The target is an HPr domain-containing protein from Enterocloster.

Target sequence: MIKSAFSASDNQTLYRNQMKLLIQTGCKYSCRVTVDLAGRRFNAKSMMHIGDIKAGDRFELLFDGEDEIRALEEYSRVLETD

Starting antibody Fv, with heavy (HC) and light (LC) chains each numbered sequentially: VH: QVQLQESGPGLVKPSETLSLTCTVSGFSKTSLRWHWVRQAPGKGLEWLGVIKRSGKTYYNTPFTSRLTISVDTSKNQFSLKLSSVTAADTAVYYCARQFPLTLDHWGQGTLVTVSS VL: EIVLTQSPDFQSVTPKEKVTITCRASQSAGSRFHWYQQKPDQSPKLLIKHAKVPESGIPSRFSGSGSGTDFTLTINSLEAEDAATYYCQQSNDYPWTFGQGTKLEIK

The two are predicted to dock like this:
């Protein structure tokens, strides 16, 4: 298991795109991807609680499985705001 | 395969501007972030700053008033300008690629000496 | 700013011995923490990424451990070619920072 910190953008357009990519990226990987938002944990591959992440929030992603390193690196790339 | 090479004058007079260019070759267009790091003779590594493809920069605190990093994507180059240099700015300057969270490719480094 | 403090600053070691280098962060770096090797007159080389993942092509004698604020680089059975300066580095927050370095020499 490995975890890393992420931030949701303060820009609403970038933030909405980040939330879309959060789910879509998880679907590429077999490992478990868990959001930790201020101590609350939920499945990153499910739309159930993604709306709890607000623009400007800090959160962690936890990766657990065979492809956890590849998943971490892809999430780091796609959730970058430019 | 990504390769980076620093170029620029090796000697700069005090109070003038140090100017360096990093040329990126290989499959570099997927890299979104480029860094400058320096190392004074016999000293450790010092992070100077980063530029994103958008042109957004972050500079290390001591350099915020003197440092400018810019990118020219049409030439696969990014550059560093450090104004008002002193002898304390004598160092080997490295450019490096970030992917995605590490500096996985570095240039060979170029020594810049600040001297009258 | 996350300050990284390495220990030791310098170590003279015998080949085939185990070497441990530590790095302490003033604030949590999570797993956004990496190790670099710099041989004399060379550029730094990425060694260990994400605290514990060796970069491709790195010999198996190199390993990393830790998370949060306390990190360790271990070299099992030191080789003569491992004489270098080792730097820890965090990419968790800007400004990115390096430790002061640990120089290893061979007896």
């Amino acid at each position: 298991m490995i975890k890393s910190a992420f931030s949701a953008s303060d820009n609403q357009t970038l933030y909405r795109n980040q939330m879309k990519l959060l789910i879509q990226t998880g679907c590429k990987y077999s490992c478990r991807v868990t959001v930790d938002l201020a101590g609350r944990r939920f499945n990153a591959k499910s739309m159930m609680h993604i709306g709890d992440i607000k623009a400007g929030d800090r959160f962690e992603l936890l990766f657990d499985g065979e492809d956890e390193i590849r998943a971490l690196e892809e999430y780091s790339r796609v959730l970058e705001t430019d | 395969q990504v390769q980076l090479q620093e170029s620029g004058p090796g000697l700069v007079k005090p109070s003038e501007t140090l100017s360096l260019t990093c040329t990126v070759s290989g499959f570099s267009k997927t890299s979104l972030r480029w860094h400058w790091v320096r190392q004074a003779p016999g000293k450790g590594l010092e992070w100077l700053g980063v530029i994103k493809r958008s042109g957004k920069t972050y500079y290390n605190t001591p350099f915020t008033s003197r440092l400018t990093i810019s990118v020219d994507t049409s030439k696969n180059q990014f550059s560093l300008k450090l104004s008002s240099v002193t002898a304390a700015d004598t160092a080997v300057y490295y450019c490096a690629r970030q992917f995605p969270l590490t500096l996985d490719h570095w240039g060979q480094g170029t020594l810049v000496t600040v001297s009258s | 700013e996350i300050v990284l403090t390495q220990s030791p600053d310098f170590q003279s070691v015998t080949p085939k011995e185990k070497v441990t280098i530590t790095c302490r962060a003033s604030q949590s770096a999570g797993s956004r923490f990496h190790w670099y090797q710099q041989k004399p007159d060379q550029s730094p080389k990425l060694l260990i990424k994400h605290a514990k993942v060796p970069e491709s092509g790195i010999p198996s004698r190199f390993s990393g451990s830790g998370s949060g604020t306390d990190f360790t680089l271990t070299i099992n059975s030191l080789e003569a070619e491992d004489a270098a300066t080792y730097y820890c580095q965090q990419s968790n927050d800007y400004p990115w920072t390096f430790g002061q370095g640990t120089k290893l020499e061979i007896k």

All structures and binding changes here come from computational prediction rather than measurement.

The first step is LC K52Y, in CDR-L2, where the lysine hydrogen-bonds to the backbone of target M1. Following this mutation, the antibody is predicted to bind more tightly, and the variant becomes the template, the best design so far. The tyrosine lies against target I2 and hydrogen-bonds to target E68. It probably suits this patch by offering both a nonpolar face and a hydroxyl that reaches the carboxylate.

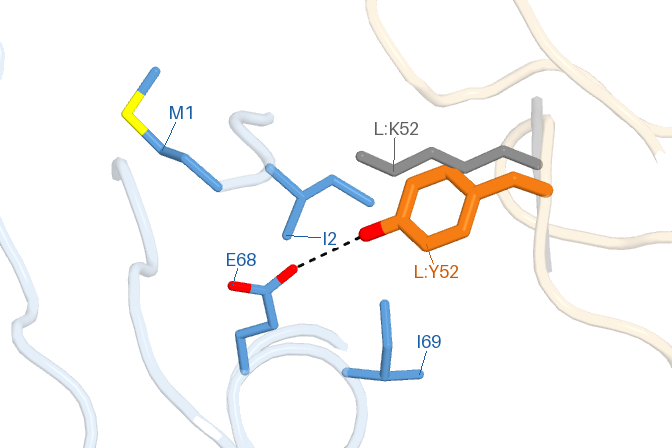
LC K52Y, with the old side chain in gray, the new one in orange, and target M1, I2, E68 and I69 in blue. Each close-up shows one of several predicted models, with close polar atoms joined by dashes; some don't hold up in repeat predictions, and the text doesn't count them.

HC F99D replaces a CDR-H3 phenylalanine that only grazes target R77. Basically, it pushes predicted binding upward, and it joins the template. The aspartate forms a salt bridge with that arginine, which also comes to rest against HC P100. Charge pairing likely offers more than the glancing aromatic contact.

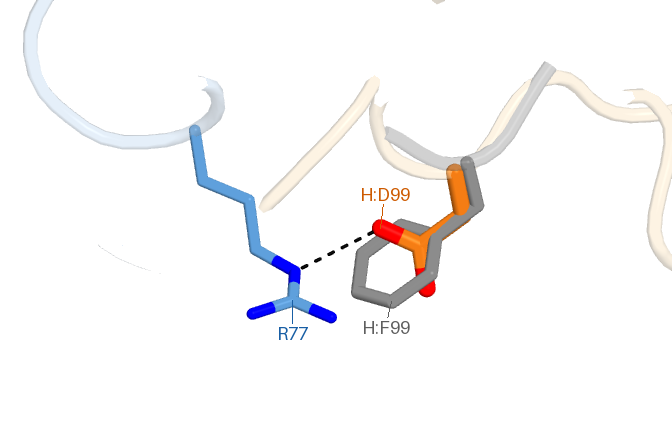
HC F99D beside target R77.

The next step pairs HC R33K with LC V53Y. The arginine is salt-bridged to target E80, and the valine touches target I69. Think of the pair as neutral for modelled binding, leaving the template unchanged. The lysine preserves the salt bridge, while the tyrosine keeps target I69, reaches target I2 and hydrogen-bonds to target E68. These additions may be redundant, since LC Y52 already engages the same partners.

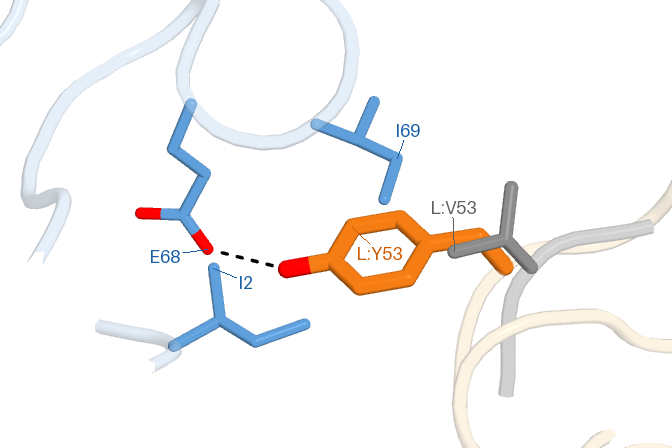
LC V53Y with target I2, E68 and I69.

HC L32Y, HC P100V and LC A29V come together. The CDR-H3 proline sits against target helix residues E73, S76 and R77, while the other two lack persistent contacts. Following these mutations, the antibody is expected to bind far less tightly, and the template stays. The variant cannot be placed reliably on the target. Losing the proline is a plausible cause, though this step does not isolate it.

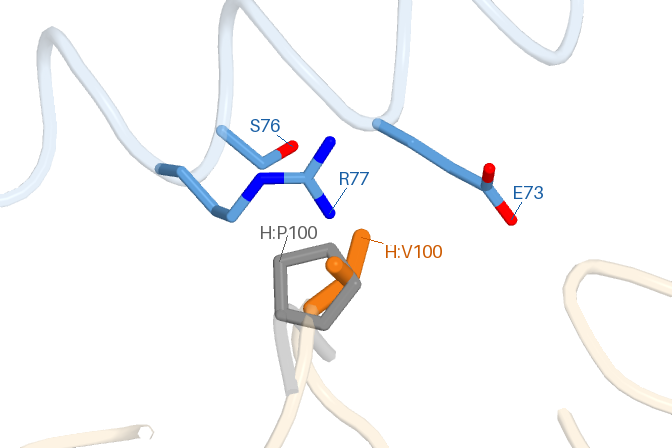
HC P100V with target E73, S76 and R77.

HC P100F changes that same helix-facing proline alone. This pushes predicted binding sharply downward and is not kept. Again no dependable binding geometry emerges. The proline's compact ring may fit the helix where phenylalanine cannot, or its restricted backbone may hold the loop in shape.

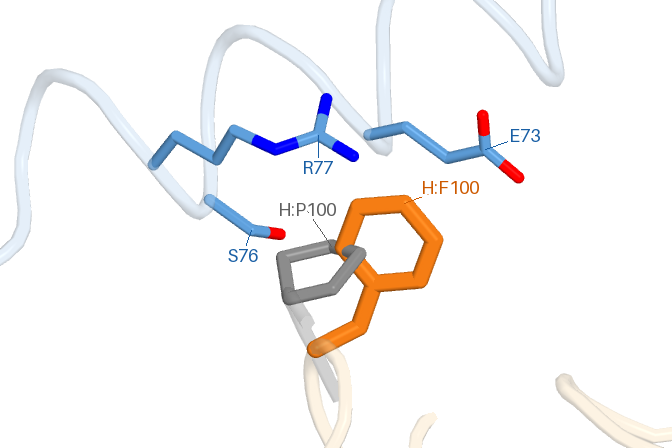
HC P100F with target E73, S76 and R77.

HC S31N, HC L103F and LC G30T alter three loop residues with no lasting hold on the target. Think of the set as an upgrade to predicted binding, and all three enter the template. The new HC residues still lack steady contacts, and the threonine only brushes target K3, S4, A5 and E60. However, LC S31 gains a backbone-to-backbone hydrogen bond with target K3, and LC D93 a salt bridge with target R58. Replacing a flexible glycine may steady CDR-L1 along the target strand, but no single mutation can be credited.

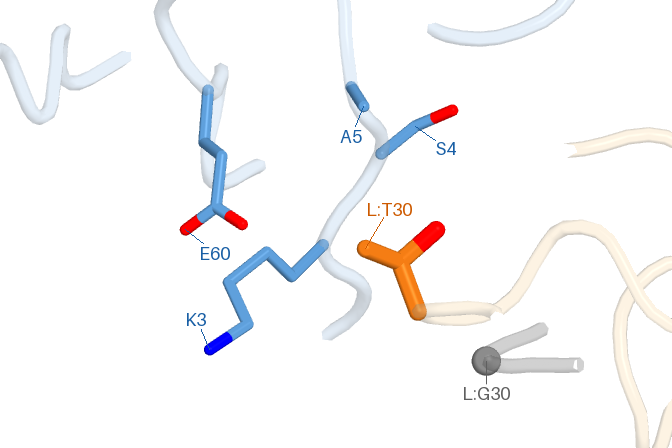
LC G30T with target K3, S4, A5 and E60.

Next come HC K56Y, LC R32L and LC Y52K. The HC lysine skims target D82, the arginine hydrogen-bonds to target S4 and the backbone of target A5, and the LC tyrosine engages target I2 and E68. Following these mutations, modelled binding is far weaker, and none is retained. With no trustworthy arrangement of the complex, new contacts cannot be assigned. Undoing the earlier tyrosine gain probably contributes, as may leucine's lack of side-chain hydrogen bonds.

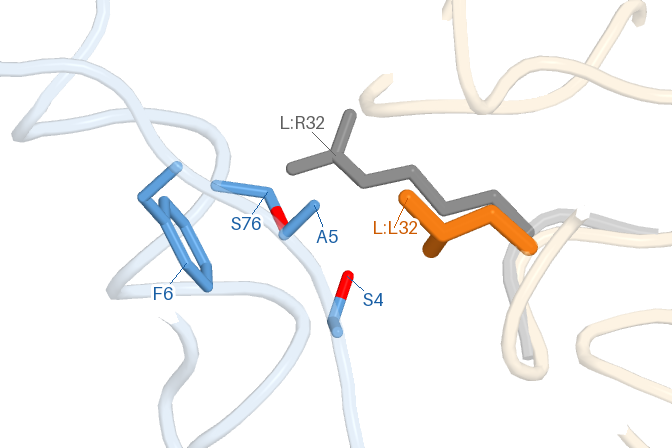
LC R32L, with the variant laid onto the earlier design's pose, near target S4, A5, F6 and S76.

LC R32N and LC Y52N put asparagine in place of the same strand-binding arginine and the tyrosine at target I2 and E68. Basically, they drive predicted binding steeply downward, so the template holds. LC N32 still hydrogen-bonds to target S4, though not to the target A5 backbone, and LC N52 loses steady contact. The shorter side chains seem unable to cover the same surface.

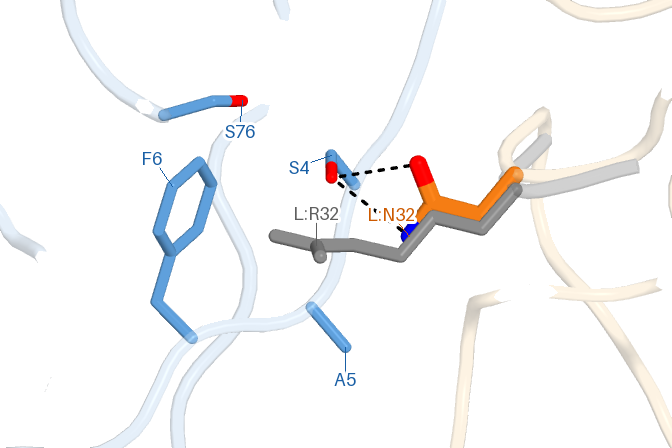
LC R32N with target S4, A5, F6 and S76.

HC L101T and LC V53A shrink residues that rest on target S76 and I69, respectively. Think of them as an upgrade to computed binding, and both are carried forward. The threonine lightly meets target L72 and S76, and the alanine retains target I69. CDR-L1 gains packing on target K3 and S4, although HC K52 loses a salt bridge to target E80 and LC R32 its bond to the target A5 backbone. Less bulk may let the light chain settle closer, but the two effects are not separated.

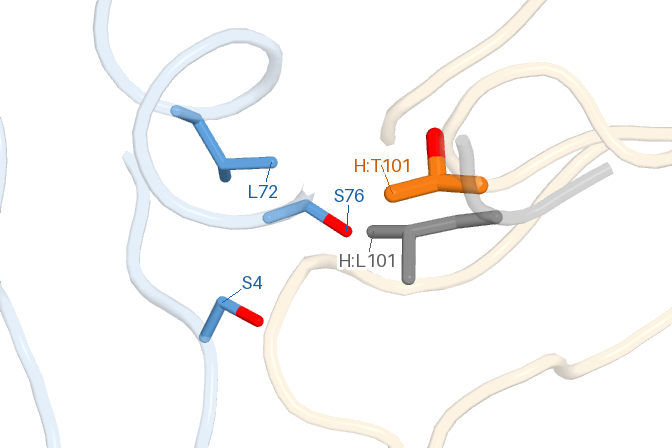
HC L101T with target S4, L72 and S76.

Another step combines HC T101R, LC K49R and LC Y52H. The threonine borders target L72 and S76, the framework lysine pairs with target E73, and the tyrosine now spans target I2, I69 and E68. Following these mutations, the antibody is predicted to bind much less tightly, and they are dropped. HC R101 forms a salt bridge with target E80 and LC R49 keeps the one with target E73, but the histidine holds only target I2. The added charge pair apparently cannot offset the lost tyrosine contacts, or the arginines may be too bulky.

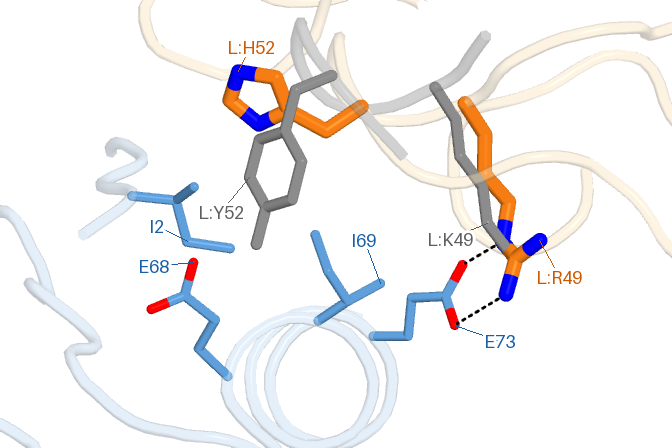
LC Y52H and LC K49R with target I2, E68, I69 and E73.

LC Y52N, now alone, removes the ring from target I2 and I69 and the hydroxyl from target E68. It pushes expected binding far downward, and the template keeps its tyrosine. Asparagine scarcely reaches target I2. Taken with the lysine and histidine variants, this suggests that the site needs tyrosine's combination of reach, packing surface and hydrogen bonding.

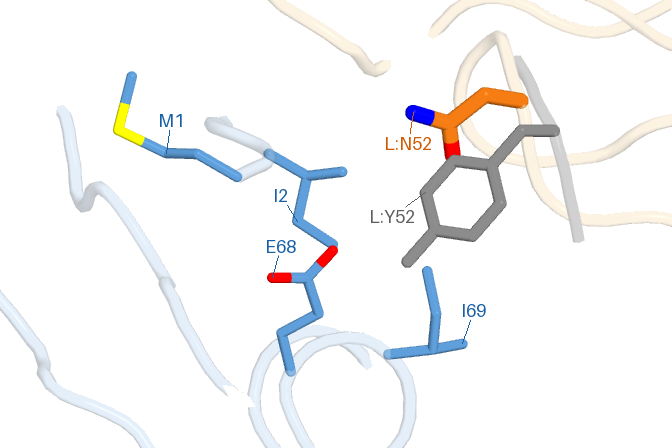
LC Y52N with target M1, I2, E68 and I69.

HC R53N changes a CDR-H2 arginine in marginal contact with target D82. Think of it as a neutral mutation for predicted binding, and it is not adopted. The asparagine finds no regular partner, suggesting that the arginine contributes little despite the nearby negative charge.

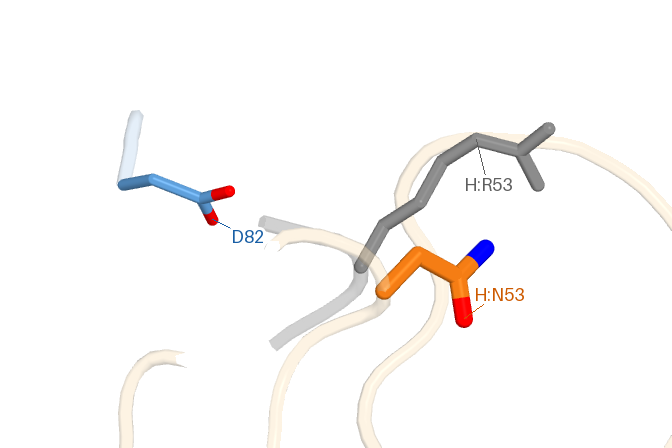
HC R53N near target D82.

HC R53H revisits that arginine beside target D82, while LC D93Y replaces the CDR-L3 aspartate paired with target R58. Following both, the antibody is expected to bind about as tightly as the template, which stays. The histidine remains peripheral, and the tyrosine leans on target A5. New HC hydrogen bonds to the backbone of target T81 and D82 may help balance the losses, which include the salt bridge and the bond from LC R32 to target S4.

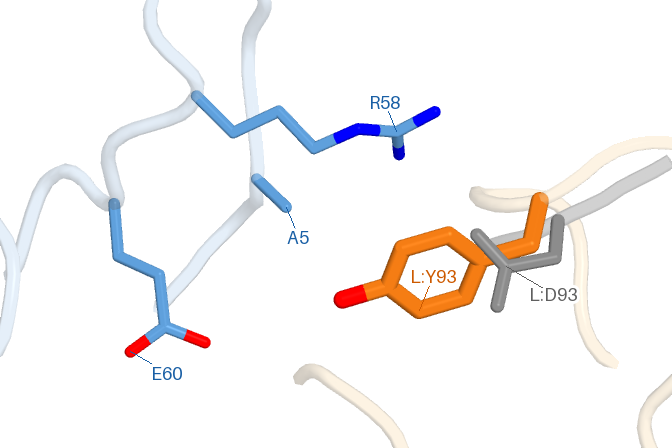
LC D93Y with target A5, R58 and E60.

LC T30D replaces a threonine that now lies against target K3. Basically, it pushes modelled binding downward and is left out. The aspartate hydrogen-bonds to the target A5 backbone but sits close to target E60, and LC S31 loses its backbone pairing and packing with target K3. Repulsion between the carboxylates may shift the loop on the strand.

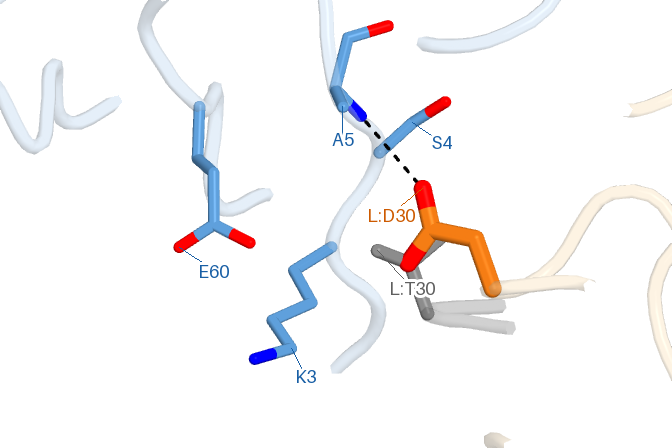
LC T30D with target K3, S4, A5 and E60.

HC T101G and HC F103L change the threonine at the edge of target L72 and S76 and a phenylalanine without stable target contact. Think of the pair as a large downgrade to predicted binding, and neither is kept. Neither new residue engages the target steadily, HC P100 loses target S76, and LC R32 loses a salt bridge to target E80. Contacts at the mutated sites explain little, so altered CDR-H3 shape or flexibility may be responsible.

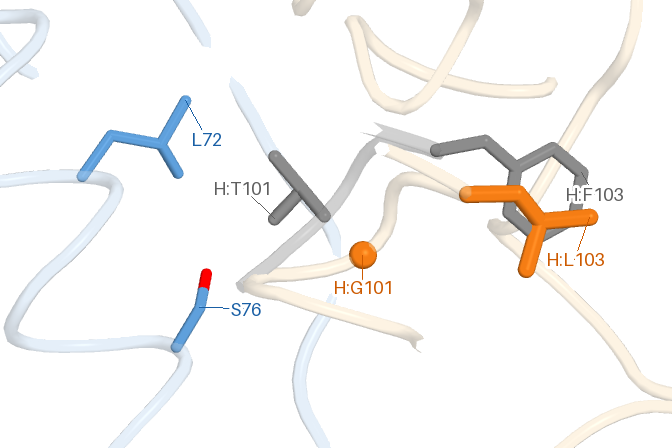
HC T101G and HC F103L with target L72 and S76.

The best design carries HC S31N, F99D, L101T and L103F with LC G30T, K52Y and V53A. It has a confidently modelled interface and is predicted to bind far better than the starting antibody.

Final design: VH: QVQLQESGPGLVKPSETLSLTCTVSGFSKTNLRWHWVRQAPGKGLEWLGVIKRSGKTYYNTPFTSRLTISVDTSKNQFSLKLSSVTAADTAVYYCARQDPTTFDHWGQGTLVTVSS VL: EIVLTQSPDFQSVTPKEKVTITCRASQSATSRFHWYQQKPDQSPKLLIKHAYAPESGIPSRFSGSGSGTDFTLTINSLEAEDAATYYCQQSNDYPWTFGQGTKLEIK

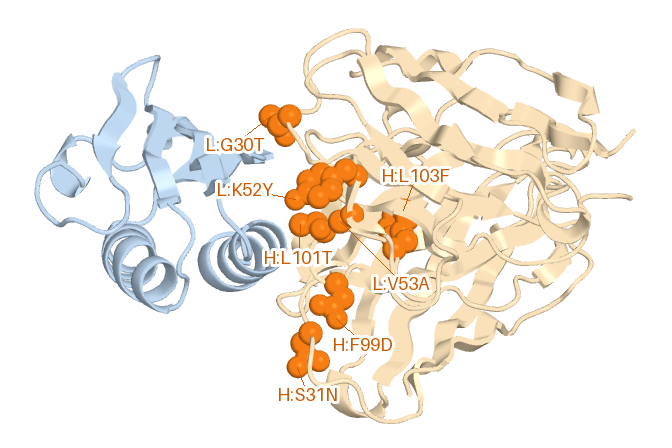
The whole final complex, with the target in pale blue, the antibody in pale orange and side chains that differ from the start as orange spheres.

The predictions most clearly favor tyrosine at LC 52, covering target I2 and I69 while bonding to target E68, proline at HC 100 against the target helix, and aspartate at HC 99 opposite target R77. The favored design also pairs LC K49 with target E73 and lays CDR-L1 along the target strand, with uncharged LC T30, backbone bonding from LC S31 and the long, polar LC R32. Small side chains at HC 101 and LC 53, threonine and alanine, are favored as a pair, while HC 53 tolerates change. The predictions argue against replacing LC Y52 or HC P100, against negative charge at LC 30 near target E60 and, less certainly because other mutations accompany them, against shortening LC R32 or placing glycine or arginine at HC 101.